Biochemist: What surface of the target, a DUF1801 domain-containing protein from Bacillales, does this 65-residue minibinder cover?

Target: MDKATGAATGEPGAVERLIESRPAAIREILVQLRLVALDSLPSAQEFAYHNAINYKLPEPPGTWICYLAAQRNYVNVGFYFGTQLSDPHKRLEGTGKRMRHVKVRTAEEAGAKELADLLREAWSRCLPES

Starting binder: MSGYRRILAVLGREDPEQLARNIARLVHDLAEENGKSPEEVLSLIRAFRSNPEITAGELLEAIEQ

This is the structural model for those sequences.
């Protein structure tokens, strides 16, 4: 990561390789989630890190927003500052001081509006003051 | 200033020497913030660094528990 930049960026192709290494059902979910993230997290940097696809703001401040982590039968969409999210549809799970996650079991669920809204809210709350 | 934000910044760099130089202070800050001993936090970080299958999210969750 630091080999190429001072930011949290991965090797070219690392995200794609991580996705392609997954079973087909999980790949379908990840592909859809990446499309939703591209739309919901403007200007965020996507990078592979420790078996997950991560999203962070550019430096400064470089705040980490969320991650996509494949599990056996679903993908976790994790929010590093998830306790700040309003979550009106009660999709968030977890008991940590800051982190929450949503379990996504199908590509259809990945495309759901409430998930896109959580991503947009997470992105918005991580922005520096404007 | 919180250890949570600082560990994320340190993890994002992934330079092993820079991570090692930052760890002592970070470990103490994280331990204090989460009611753990520095030894517990260091053990979790070491396990994370030795196993690329453990995600950053999983590490942070373990520290918070």
């Amino acid at each position: 990561m630091d080999k190429a930049t001072g930011a949290a960026t991965g090797e070219p192709g690392a995200v794609e390789r991580l996705i392609e290494s997954r079973p087909a059902a999980i790949r379908e979910i990840l592909v859809q989630l990446r499309l939703v993230a591209l739309d919901s997290l403007p200007s965020a940097q996507e990078f592979a890190y420790h078996n997950a696809i991560n999203y962070k703001l550019p430096e400064p401040p470089g705040t980490w927003i969320c991650y996509l982590a494949a599990q056996r039968n679903y993908v976790n969409v994790g929010f590093y500052f998830g306790t700040q999210l309003s979550d009106p549809h009660k999709r968030l799970e977890g008991t940590g001081k800051r982190m929450r996650h949503v379990k996504v079991r199908t590509a259809e669920e990945a495309g759901a509006k409430e998930l896109a809204d959580l991503l947009r809210e997470a992105w918005s709350r991580c922005l520096p003051e404007s | 200033m919180s250890g949570y934000r600082r560990i994320l910044a340190v993890l994002g760099r992934e330079d092993p020497e820079q991570l090692a130089r930052n760890i002592a202070r970070l470990v103490h800050d994280l331990a204090e913030e989460n009611g753990k001993s520095p030894e517990e936090v260091l053990s979790l970080i070491r396990a994370f660094r030795s196993n690329p299958e453990i995600t950053a999210g999983e590490l942070l969750e373990a520290i918070e528990q």

Structural biologist: It covers strands and loops bearing the target's aromatic Y49, W64, Y80 and F81, polar H50 and N51, and a positively charged stretch, G96 to M99. All structures and outcomes here come from computation rather than experiment.

Biochemist: Each candidate changes the running best, initially the starting binder. What does P16D+V27A do?

Structural biologist: Neither loop residue P16 nor V27 in helix 2 consistently touches the target. Predicted binding is greatly improved, and both changes carry forward. The replacements make no steady contact either, so contacts don't explain the gain.

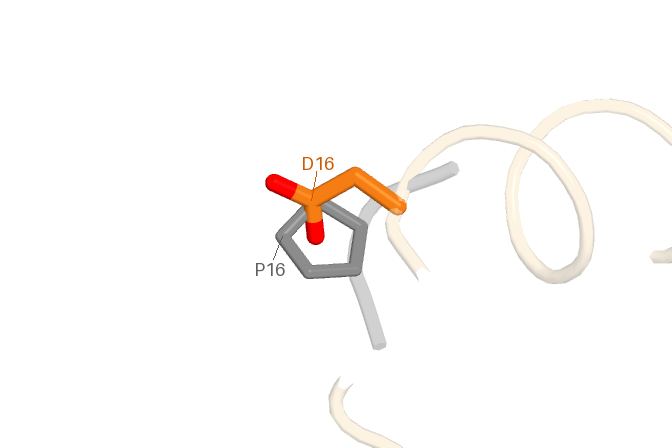
P16D has no target residue near enough to draw; close-ups show old side chains gray, new ones orange and target residues blue. Only one of the repeated predictions is pictured each time, with dashes for its possible hydrogen bonds; a bond that most other predictions lack is treated as absent in the text.

Biochemist: And E33M+P52M?

Structural biologist: E33 in helix 2 and loop residue P52 make backbone hydrogen bonds to target K97 and N51, respectively. Computed binding goes down sharply. No reliable placement emerges, and either change could be responsible.

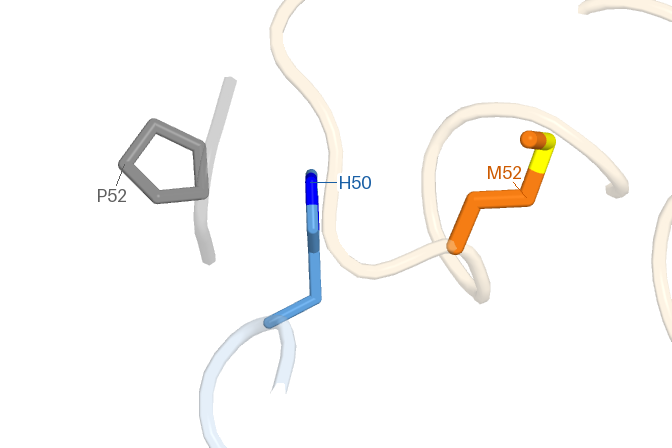
P52M, overlaid on the earlier pose, beside target H50.

Biochemist: What about T55Y?

Structural biologist: This loop threonine rests against target A52. The change is expected to hurt badly. The binder's position becomes uncertain; perhaps the ring is too bulky here.

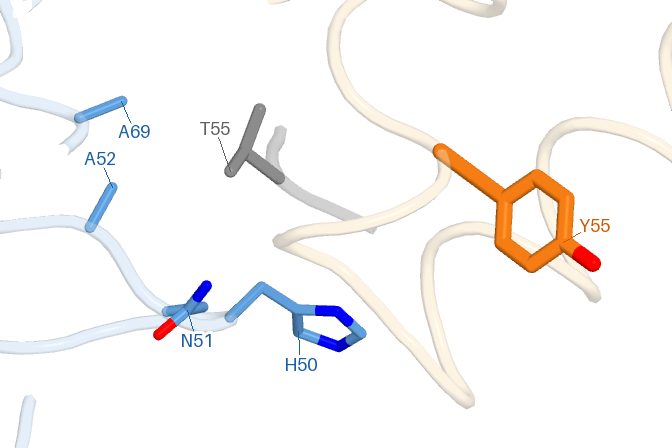
T55Y, overlaid on the earlier pose, near target H50, N51, A52 and A69.

Biochemist: How does E33K+E53Q+E64K fare?

Structural biologist: E33 hydrogen-bonds to target K97, and loop residue E53 to target N51. E64, in helix 4, bonds to the target's K97 and R98 backbone and forms a salt bridge with R98. Predicted binding is greatly reduced, with no dependable pose. Trading acids for lysines beside a basic loop plausibly causes repulsion, though no change is isolated.

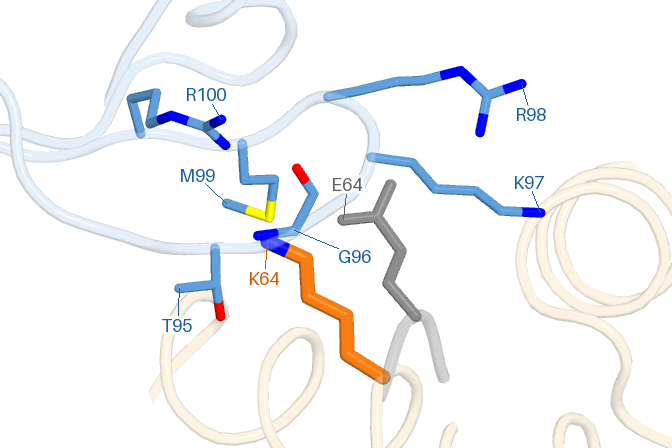
E64K, overlaid on the earlier pose, beside target residues T95 to R100.

Biochemist: And Y4Q+L8Y+E64D?

Structural biologist: In helix 1, Y4 touches target Y80, F81, R98 and M99, while L8 meets target W64, Y80 and F81. E64 holds the basic loop. Together these are predicted to impair binding severely. The binder shifts: D64 retains the loop, but Q4 and Y8 both miss target Y80. Disturbed aromatic packing seems the likelier cause.

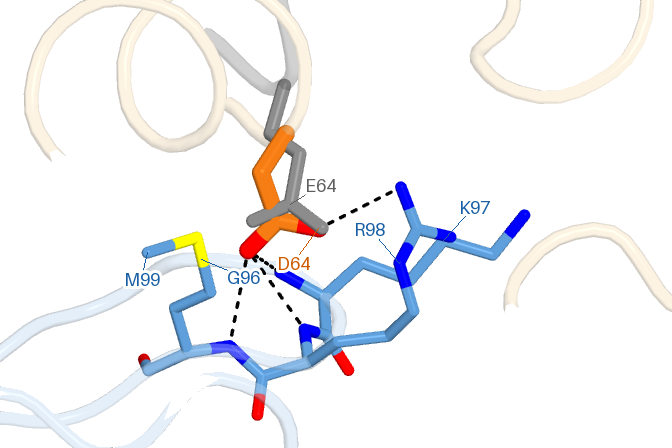
E64D with target G96, K97, R98 and M99.

Biochemist: What happens with F48Y?

Structural biologist: F48, in helix 3, lies against target Y49 and H50. Computed binding drops steeply, and the complex cannot be modelled confidently. The added hydroxyl may lack room or a hydrogen-bond partner.

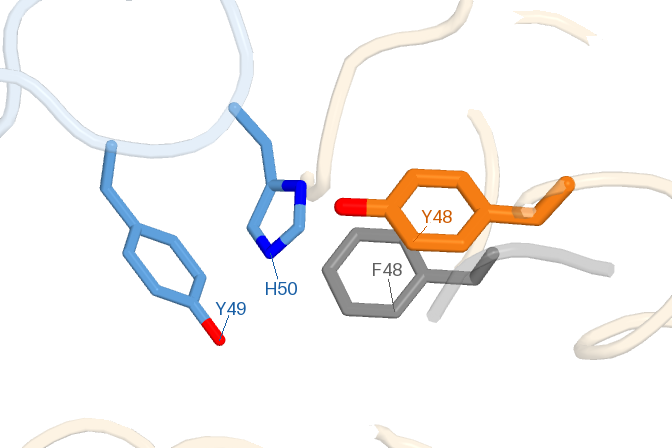
F48Y beside target Y49 and H50.

Biochemist: And L8I+F48L+G57N?

Structural biologist: L8 and F48 make those aromatic contacts, while G57 in helix 4 grazes target Y67, Y80 and M99. The combination is expected to hurt greatly. Without a trustworthy pose, altered packing and crowding at position 57 are only guesses.

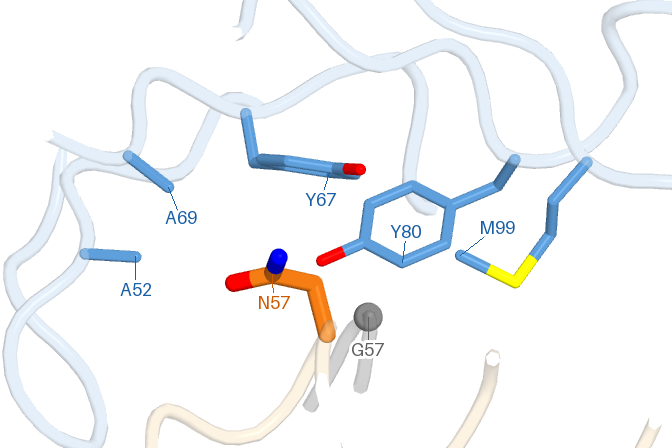
G57N among target A52, Y67, A69, Y80 and M99.

Biochemist: What of G12L+T55Q+E64D?

Structural biologist: G12, in helix 1, makes a backbone hydrogen bond to target Y49; T55 meets target A52, and E64 the basic loop. Predicted binding is essentially unchanged, so the running best stays. In a shifted pose, L12 has no steady contact, Q55 hydrogen-bonds to target N51, A70 and Q71, and D64 holds the loop's backbone. Binder Y4 leaves target Y80 and F81, so gains may offset losses.

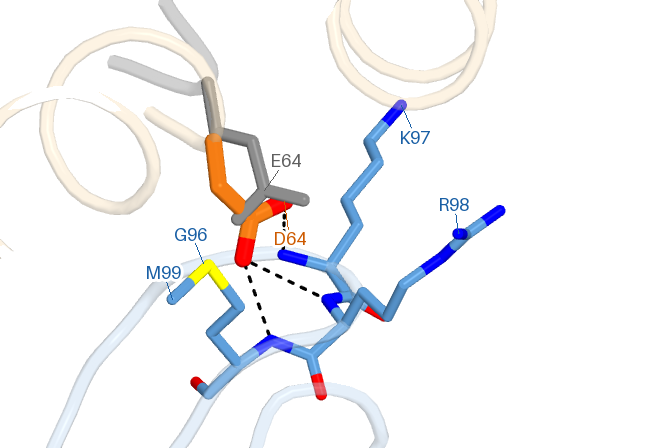
E64D alongside target residues G96 to M99.

Biochemist: How about Y4S+R5V+P52Q?

Structural biologist: Y4 and its neighbour R5 both touch target F81, with Y4 also bonding to target Y80; P52 bonds to target N51. Computed binding falls a long way. V5 keeps target F81 and Q52 meets target H50, but S4 only brushes target R98, and binder L8 and L11 lose aromatic contacts. Helix 1 probably loses packing without adequate compensation.

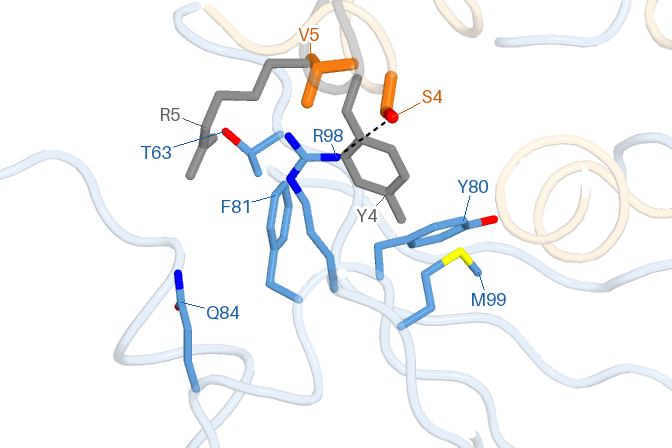
Y4S and R5V near target Y80, F81, R98 and M99.

Biochemist: What does I23F do?

Structural biologist: I23, in helix 2, has no lasting target contact. Predicted binding is improved, making this the running best. F23 reaches target Y49 and W64, and the binder shifts: its Q18 and L19 engage target E59 and F47, while its Y4 leaves target Y80 and F81. The larger ring likely lets helix 2 settle onto the aromatic surface.

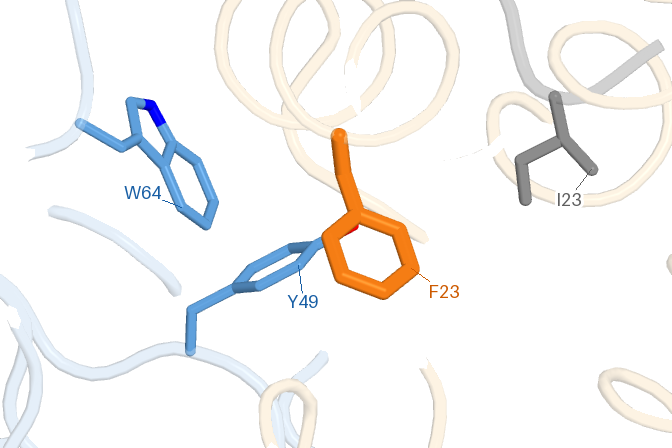
I23F, with the old binder overlaid on the new pose, beside target Y49 and W64.

Biochemist: And E14Q+N34S+A56P?

Structural biologist: E14 in helix 1 lacks steady contact, N34 in helix 2 skims target K97, and A56 in helix 4 touches target Y49. The set is expected to help and carries forward. Q14 and S34 make only glancing contacts, whereas P56 meets target Y49, H50 and W64. Proline suits a helix's start and packs well against rings, but its contribution isn't isolated.

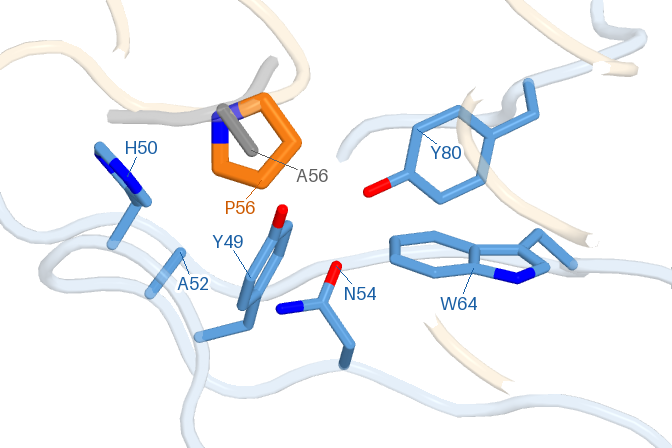
A56P among target Y49, H50, W64 and Y80.

Biochemist: What about E64R?

Structural biologist: E64 now hydrogen-bonds to the backbone of target K97, R98 and M99. Arginine is predicted to impair binding greatly, leaving no credible pose. A carboxylate can accept bonds from backbone NH groups; arginine's side chain cannot, and probably repels this positive loop.

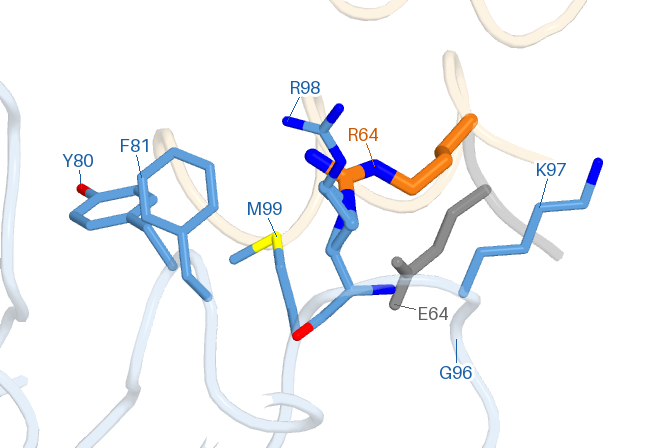
E64R near target Y80, F81 and G96 to M99.

Biochemist: And D16E+E61Y?

Structural biologist: D16 brushes target K3, and E61 in helix 4 rests on target M99. Computed binding goes down heavily. E16 has no steady partner, Y61 only grazes the target, and the shifted binder loses its N22 bond to target G62 and its L26 contact with target W64. Tyrosine's bulk might displace it, though D16E could contribute.

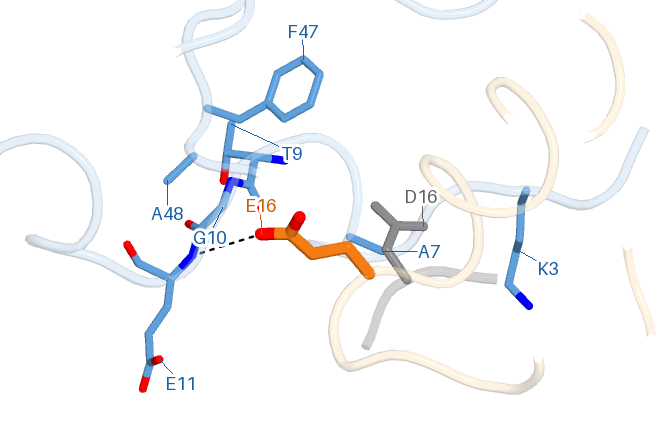
D16E near target K3, T9 and F47.

Biochemist: How does E17Y+N22T+E53Q compare?

Structural biologist: In helix 2, E17 has no regular partner, while N22 hydrogen-bonds to target E59, P61, G62 and W64. E53 bonds to target N51. Predicted binding is about the same, and the candidate is set aside. Y17 stays unengaged, T22 keeps the bond to target W64, and Q53 that to target N51. N22's other bonds and E53's charge appear dispensable.

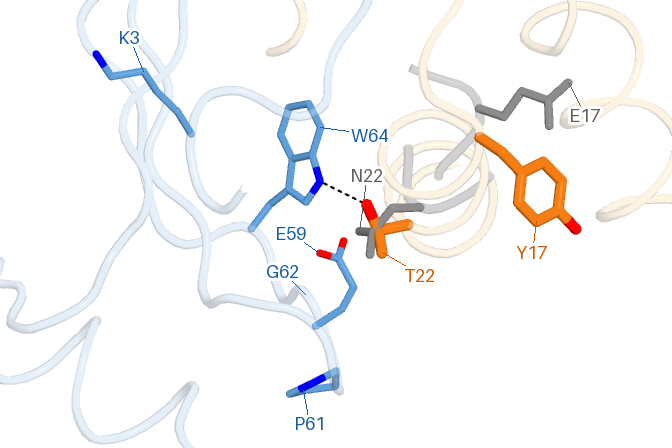
N22T and E17Y with target K3, E59, P61, G62 and W64.

Biochemist: And S34D?

Structural biologist: S34 scarcely reaches target K97. Computed binding holds roughly level, so serine stays. D34 forms salt bridges with target K97 and R98, but binder L26 loses target Y80 and F81, and binder L60 loses target M99. Lost packing may cancel the attraction.

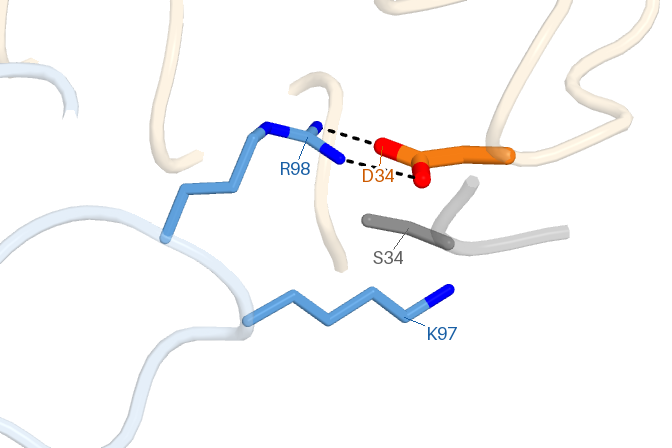
S34D beside target K97 and R98.

Biochemist: What about V10I+R13K+N22S?

Structural biologist: V10 and R13, in helix 1, lack persistent target contacts; N22 makes the hydrogen bonds just described. Computed binding goes up, and all three changes are kept. I10 and K13 remain unengaged, S22 bonds only to target W64, and binder P56 trades target W64 for Y80. A smaller residue at 22 may ease the fit, but the contacts don't settle it.

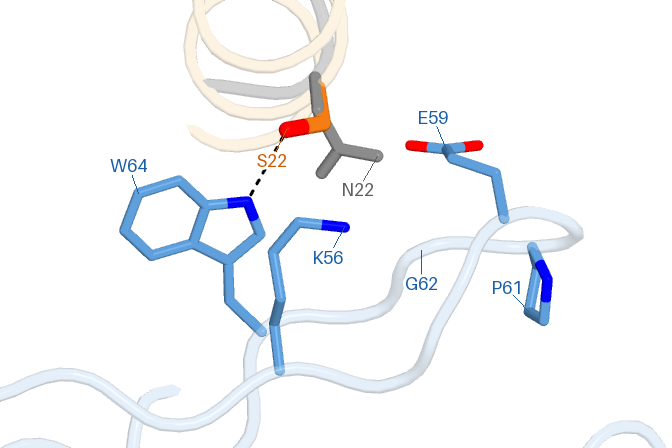
N22S near target K56, E59, P61, G62 and W64.

Biochemist: Which design is best overall?

Structural biologist: The one carrying V10I+R13K+E14Q+P16D+N22S+I23F+V27A+N34S+A56P. Its interface is confidently modelled, and predicted binding is greatly improved over the start.

Its sequence: MSGYRRILAILGKQDDEQLARSFARLAHDLAEESGKSPEEVLSLIRAFRSNPEITPGELLEAIEQ

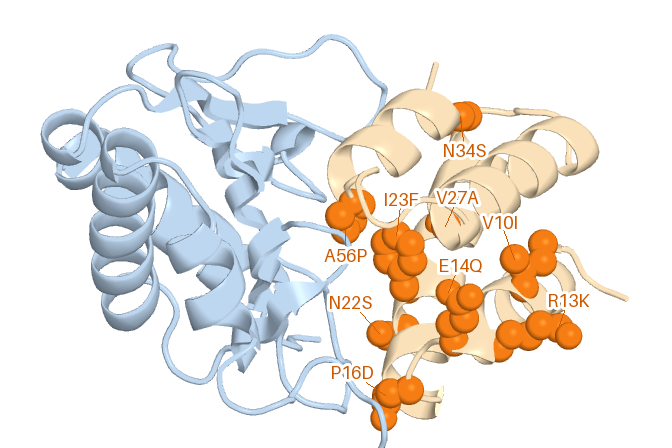
The whole final complex, with the target pale blue, the binder pale orange and side chains differing from the start as orange spheres.

Biochemist: So what does this target want from a binder?

Structural biologist: The predictions favor hydrophobic coverage of the target's Y49, W64, Y80 and F81, supplied by binder L19, F23, L26, F48, P56 and L60. They also favor an acid at binder position 64, facing the backbone of the target's basic loop. Modest polar side chains seem sufficient at binder positions 22 and 53, to hydrogen-bond with target W64 and N51.

They argue against a positive charge at binder position 64, tyrosine at 48 or 55, and giving up aromatic contacts without replacing them. Extra salt bridges need not improve predicted binding when packing is lost alongside them.